Side-chain changes in a nanobody against a peptidylprolyl isomerase

The binder covered a patch of a eukaryotic peptidylprolyl isomerase where aromatic residues from strands and a helix met loops bearing both hydrophobic and charged side chains. All structures and binding effects described here were predicted by computation, and none was measured.

Target sequence: MLSSLRSSRALQSTLVQCFKSRAASQQAAMGVTVETINGQNGDQATYPKKGQTVSVHYTGTLTDGTKFDSSRDRGKPFQFKIGAGEVIKGWDEGVAQMSLGQRATLTCSPDYAYGKKGHPGVIPPNSTLKFDVELLGMK

Starting nanobody (VHH) sequence: EVQLVESGGGLVQPGRSLTLSCAASGSDVDRSGQGWYRQAPGKQRELVAAIVGSNARYADSVKGRFTISRDNAKNSIYLQMNSLRPEDTALYYCARFGLLRVGGNYWGQGTQVTVSS

The predicted pose of the binder on its target:
């Protein structure tokens, strides 16, 4: 009885450690997470390639839900060359993981956004940002 | 290309009001943020007020006294400065900036505001 239970605990401890290591590795590698909104997965086949110009609609919010920017309010898509450093790092890496037609929440850690400085008057220092992004096209 | 020209600075007594104007020529939809910054002698440039879309934000030191506004028809922004204090003395710049787009902000040449008895 006791030896069987101890063997089971050892196996459970090993599995928990593997799960924690994988989760930590994923977060450390990206600095941005991409989660599909309302099952709008896109075509899951066409992904932006470095150097392409992508077209998106987005709404940016602080973690408290405060909206700080939106292309949807302007009624005109935002375009940028992906992988070229034209935008914050979380977008260069996060939008590259999206397929055509996908709508997703990008959660960007501060070092993948505006860091310790923030963007005075708009983004506080050390802010985690969320973006509701829809990938409309690439060329 | 966007060129920015500030006006409305001057010498005023403490407690008085002043309105700054910034007229822009041209536009850049990717740099939709607009704002007022200031630099006092011996200090770094600091934000005073910014407007992005419908949202206006202010430095703590000016909240309740200063108001930023925008007139899209005139391609201009304004800074209404009420209850002016000597510590508001600075060179005031208007700016256009992007939030997502890195680099390439546009700045005016500045207009001096001096608050002194």

Residues are numbered sequentially along each chain, without an antibody numbering scheme. Each design was made from, and compared with, the best one so far, called the baseline.

1. F97S/R101N altered two CDR3 residues. F97 had rested against target H119 and V122, while R101 had touched target F78, hydrogen-bonded to the Q79 backbone and formed a salt bridge with E86. Checked in silico, the pair looked like a downgrade. No reliable pose emerged, and the loss of either the aromatic ring or the long, charged side chain could have been responsible.

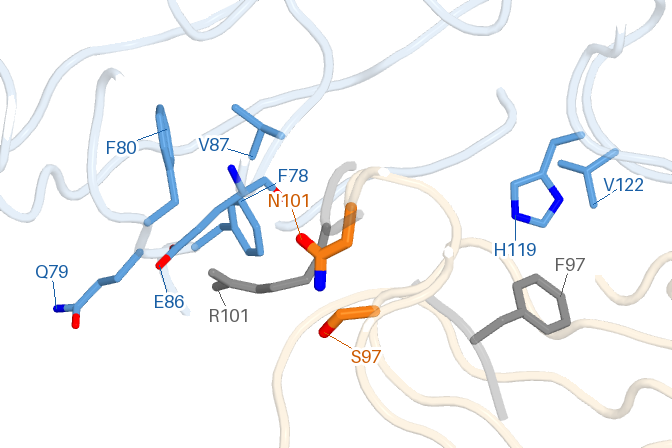
F97S/R101N near target F78, E86, H119 and V122, with old side chains gray, new ones orange and target residues blue. Dashes in these pictures mark polar contacts in a single prediction; the discussion ignores those that don't recur across predictions.

2. R57K/F97S replaced CDR2 residue R57, which had hydrogen-bonded to the backbone of target V122, and again removed the ring beside target H119 and V122. The short version was a prediction of worse binding. The binder could not be placed with confidence. Both designs containing F97S had fallen behind, which cast suspicion on that change without isolating it.

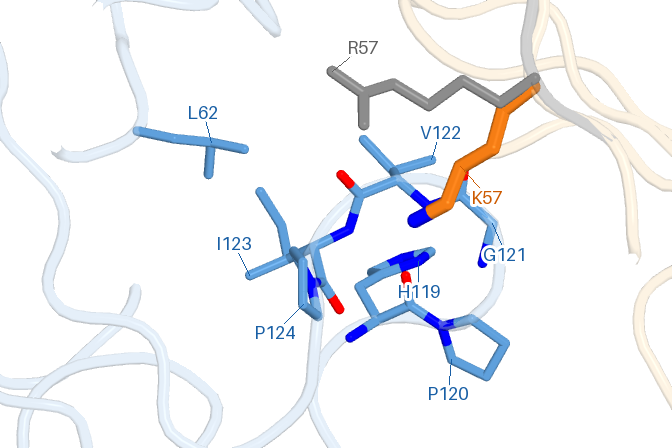
R57K, laid onto the earlier design's pose, near target G121, V122 and I123.

3. N55R/L100N changed N55, which had only grazed target K67, and L100, which had nestled among target Y58, F78, I88, W91 and F131 while its backbone bonded to I88 and Y114. With both in place, the binder was predicted to underperform the baseline. Its contacts were uncertain, but a polar amide probably suited that hydrophobic pocket poorly.

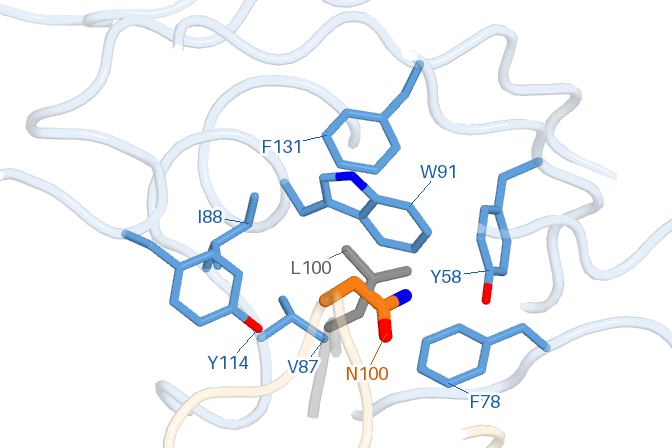
L100N among target Y58, F78, I88, W91 and F131.

4. R57H/G104S removed the arginine that had bonded to the target V122 backbone, along with a glycine that had no lasting contact. Predicted affinity was lower than the baseline's. There was no dependable pose to explain it, although histidine has less reach than arginine and serine can restrict a loop's shape.

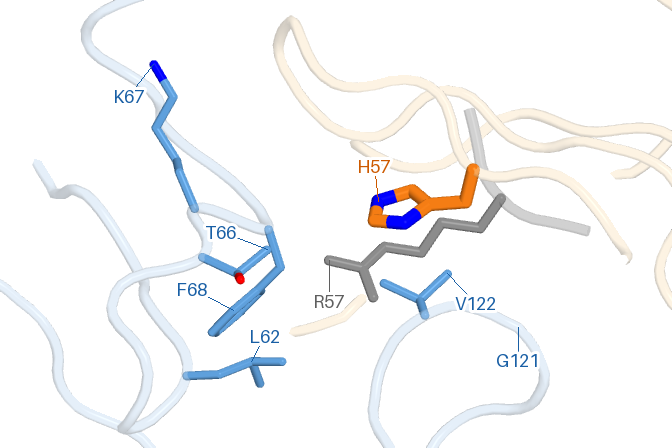
R57H near target L62, K67, F68 and V122.

5. L99Y/L100Y exchanged the pocket leucine and its neighbor L99, which had lain against target F68, D69, H119 and V122 with a backbone bond to Y114. In silico, this looked like a large downgrade. No convincing complex was obtained, possibly because two bulky rings could not fit where the leucines had been.

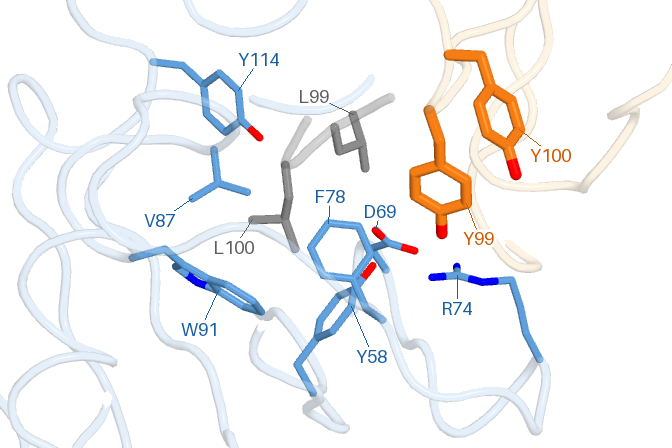
L99Y/L100Y, laid onto the earlier design's pose, with target Y58, D69, F78 and W91.

6. L100Y/R101N replaced the leucine in the aromatic pocket and the arginine that had engaged target F78, Q79 and E86. In short, much worse binding was expected. The pose was unresolved. Both designs with L100Y had fallen far behind, suggesting that the pocket did not accommodate tyrosine, though each carried a second change.

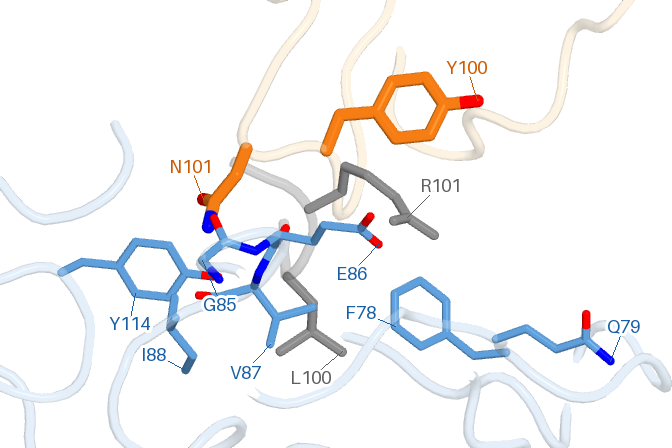
L100Y/R101N, laid onto the earlier design's pose, with target F78, Q79, E86 and I88.

7. L99T/N105D changed the leucine beside target F68, D69, H119 and V122, and an asparagine with no persistent contact. With these changes, the modelled binder appeared to outbind the baseline, and both were carried forward. T99 lost the contact with target H119 but kept the others and added a hydrogen bond to D69, while D105 found no steady partner. The new bond or the added negative charge may have helped, but their effects were not separated.

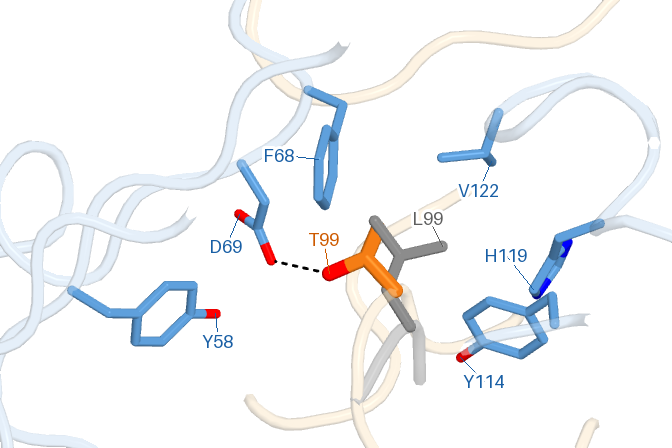
L99T beside target F68, D69, Y114, H119 and V122.

8. R31F/R57Y put aromatic rings in place of two arginines. R31 in CDR1 had made no stable contact, and R57 in this baseline had only brushed target L62, G121, V122 and P124. Computed affinity was lower than the baseline's. No trustworthy pose resulted, and the sparse earlier contacts did not explain the decline.

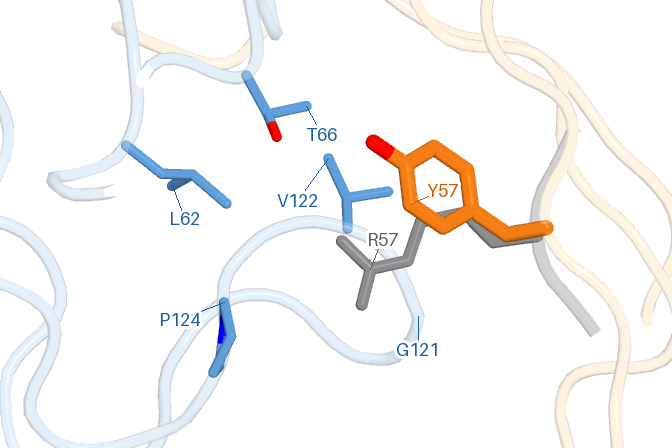
R57Y near target L62, G121, V122 and P124.

9. S32Q lengthened a CDR1 residue that had lightly touched target D69 and R74. Checked computationally, it looked like a wash, and serine was retained. Q32 merely skimmed target R74, so the longer polar side chain apparently added little.

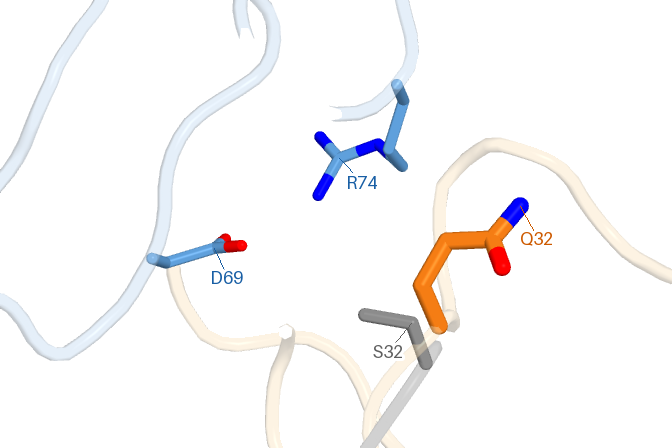
S32Q beside target D69 and R74.

10. G98H added a side chain to a CDR3 glycine whose backbone had hydrogen-bonded to target H119. The prediction, in brief, was far better binding, and the change joined the baseline. H98 lay against target Y58 and F78 and hydrogen-bonded to Y58. Elsewhere, binder S32 gained a bond to target D69, and binder V102 lost its packing against E86. The imidazole ring probably filled vacant space at the rim of the aromatic pocket.

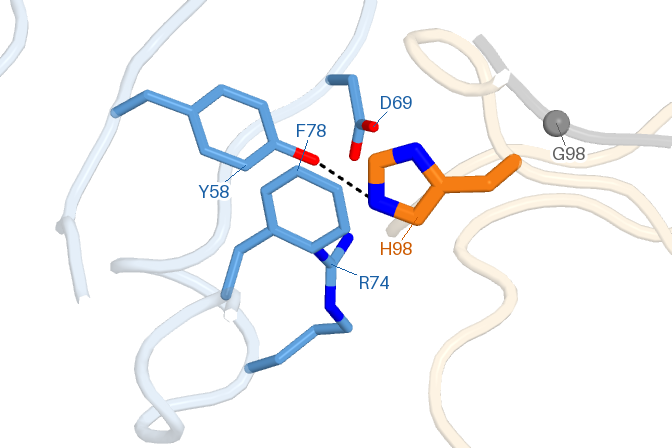
G98H with target Y58, D69, R74 and F78.

11. G53L/T99L changed a CDR2 glycine without steady contacts and the threonine that had touched target F68, D69 and V122 and bonded to D69. With both leucines in place, the binder was predicted to outbind the baseline, which it replaced. L53 covered target K67, F68, D69 and S70, and L99 regained H119. Binder Y37 and V102 gained packing against target P120 and E86 respectively, and binder D105 bonded to H119, although H98 lost its contacts with target Y58. Broader packing plausibly explained the gain, but neither leucine could be credited alone.

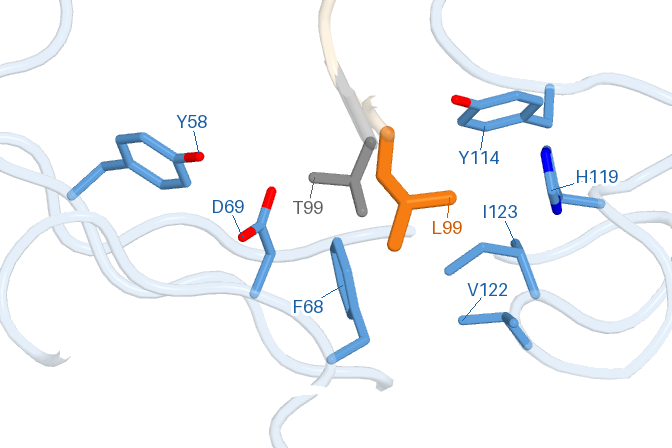
T99L among target F68, D69, H119 and V122.

12. L53G/D105N restored two starting residues, removing the leucine that had covered target K67 through S70 and the aspartate bonded to target H119. Modelled affinity was lower than the baseline's. G53 made no lasting contact and N105 only grazed H119. Together these losses seemed to outweigh new contacts from binder L99 to target D69 and from the L100 backbone to target Y114.

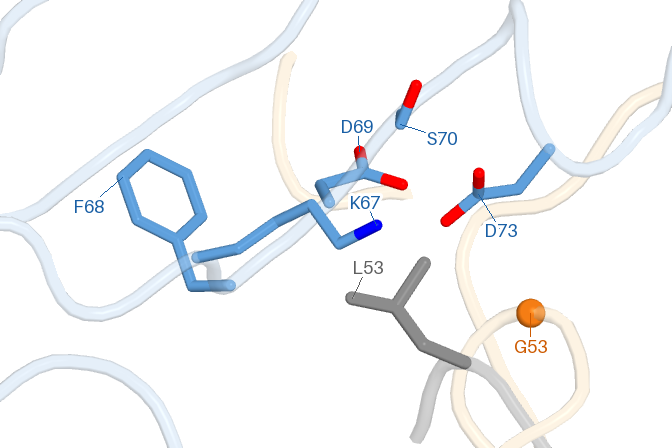
L53G beside target K67, F68, D69 and S70.

13. L53F/R101S enlarged the residue over target K67 through S70 and shortened the arginine that had touched target F78 and bonded to the Q79 backbone. In silico, the pair looked like a severe downgrade. F53 reached target D73 but no longer met F68, and S101 made only glancing contact with target F78, E86 and V87. Both the shifted packing and the lost hydrogen bond may have contributed.

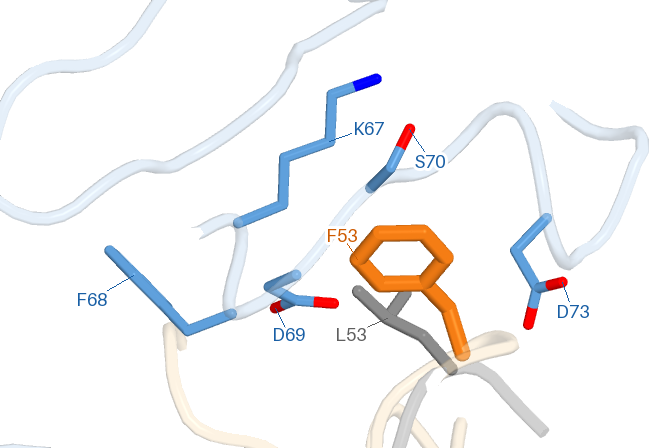
L53F with target K67, F68, D69, S70 and D73.

14. H98M/V102N replaced the histidine against target F78 and a valine that had contacted target E86 and V87, bonding to E86 backbone to backbone. The short version was no expected change in binding, so the baseline stood. M98 had no steady contact, whereas N102 kept the valine's contacts and added bonds to the backbones of target G85 and V87. Binder R101 also recovered its salt bridge with target E86. Such gains may have offset the loss of histidine.

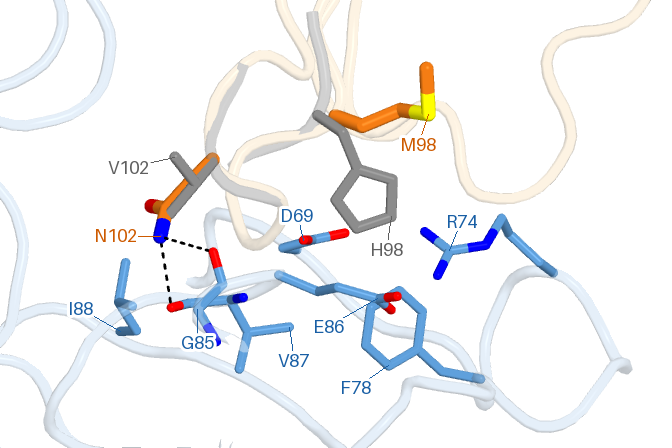
H98M/V102N with target F78, G85, E86 and V87.

15. L53N/L100D substituted polar residues for the leucine over target K67 through S70 and the leucine in the aromatic pocket. With these changes, the binder was predicted to fall far short of the baseline. No pose was credible. Burying a carboxylate among hydrophobic side chains is costly, making L100D a likely cause, although L53N may have added to the loss.

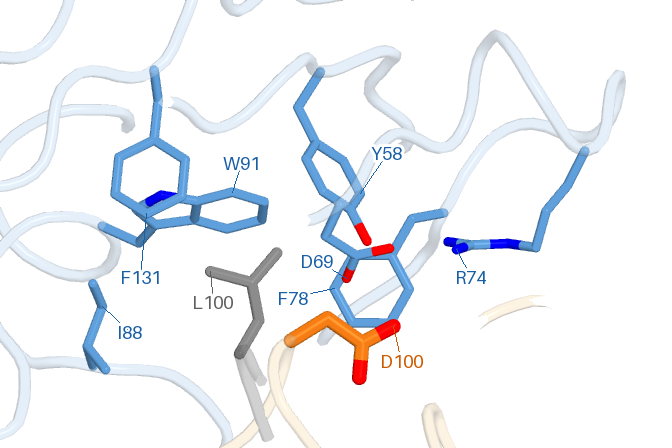
L100D among target Y58, F78, I88, W91 and F131.

16. R101S alone removed the side chain that had lain on target F78 and bonded to the Q79 backbone. Predicted affinity was lower than the baseline's. Serine, apparently too short to replace these contacts, scarcely reached target F78, E86 and V87, and binder H98 also lost touch with F78. The decline was smaller than in design 13, implying that L53F had carried a cost of its own there.

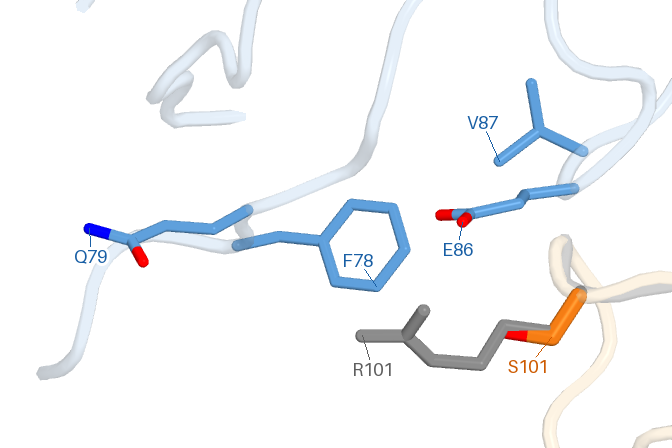
R101S near target F78, Q79, E86 and V87.

17. L99S shortened the leucine that had contacted target F68, H119 and V122. Checked in silico, it looked like a downgrade. S99 touched target F68 and D69, bonded to D69 and kept the backbone bond to Y114, but lost H119 and V122. Binder L53 also lost contact with target K67 and F68. Threonine had made a bond to D69 while still reaching V122, so serine probably offered too little nonpolar surface.

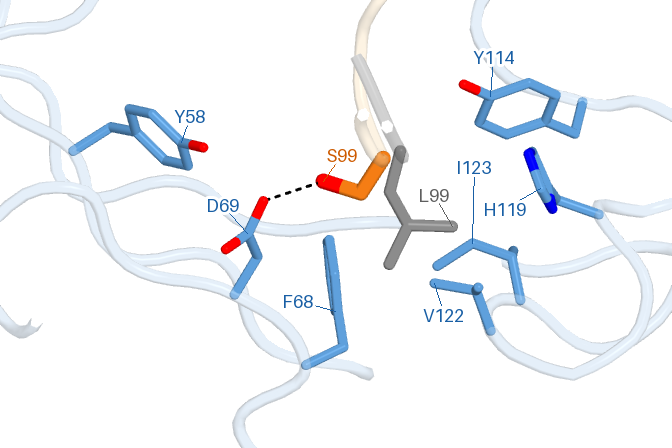
L99S among target F68, D69, Y114, H119 and V122.

The best overall was design 11, which differed from the start by G53L/G98H/N105D. It was predicted to bind far better than the start, with moderate confidence in its modelled interface.

Final sequence: EVQLVESGGGLVQPGRSLTLSCAASGSDVDRSGQGWYRQAPGKQRELVAAIVLSNARYADSVKGRFTISRDNAKNSIYLQMNSLRPEDTALYYCARFHLLRVGGDYWGQGTQVTVSS

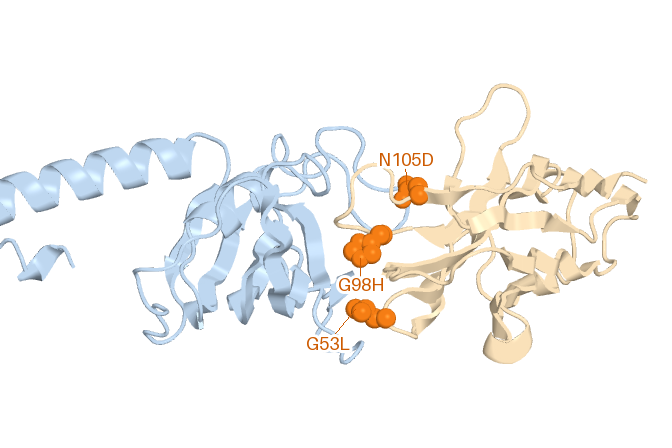
The whole final complex, with the target pale blue, the binder pale orange and the side chains that differ from the start as orange spheres.

Against this target, the predictions favor an interface carried by CDR3, with leucine at binder position 100 in the pocket formed by target Y58, F78, I88, W91 and F131. Beside it, they favor histidine at 98, the clearest single gain, and arginine at 101, both against target F78. Position 99 appears to need enough nonpolar bulk to reach target V122, which leucine and threonine supplied. At 102, valine and asparagine each preserved the backbone bond to target E86.

Around this core, the predictions favor leucine at 53 over target K67 through S70, aspartate at 105 near target H119, and retention of binder F97 and R57, although these preferences rest on paired changes. They argue against serine at 99 or 101 and, again from paired changes, against phenylalanine at 53 and polar, charged or oversized side chains at 100.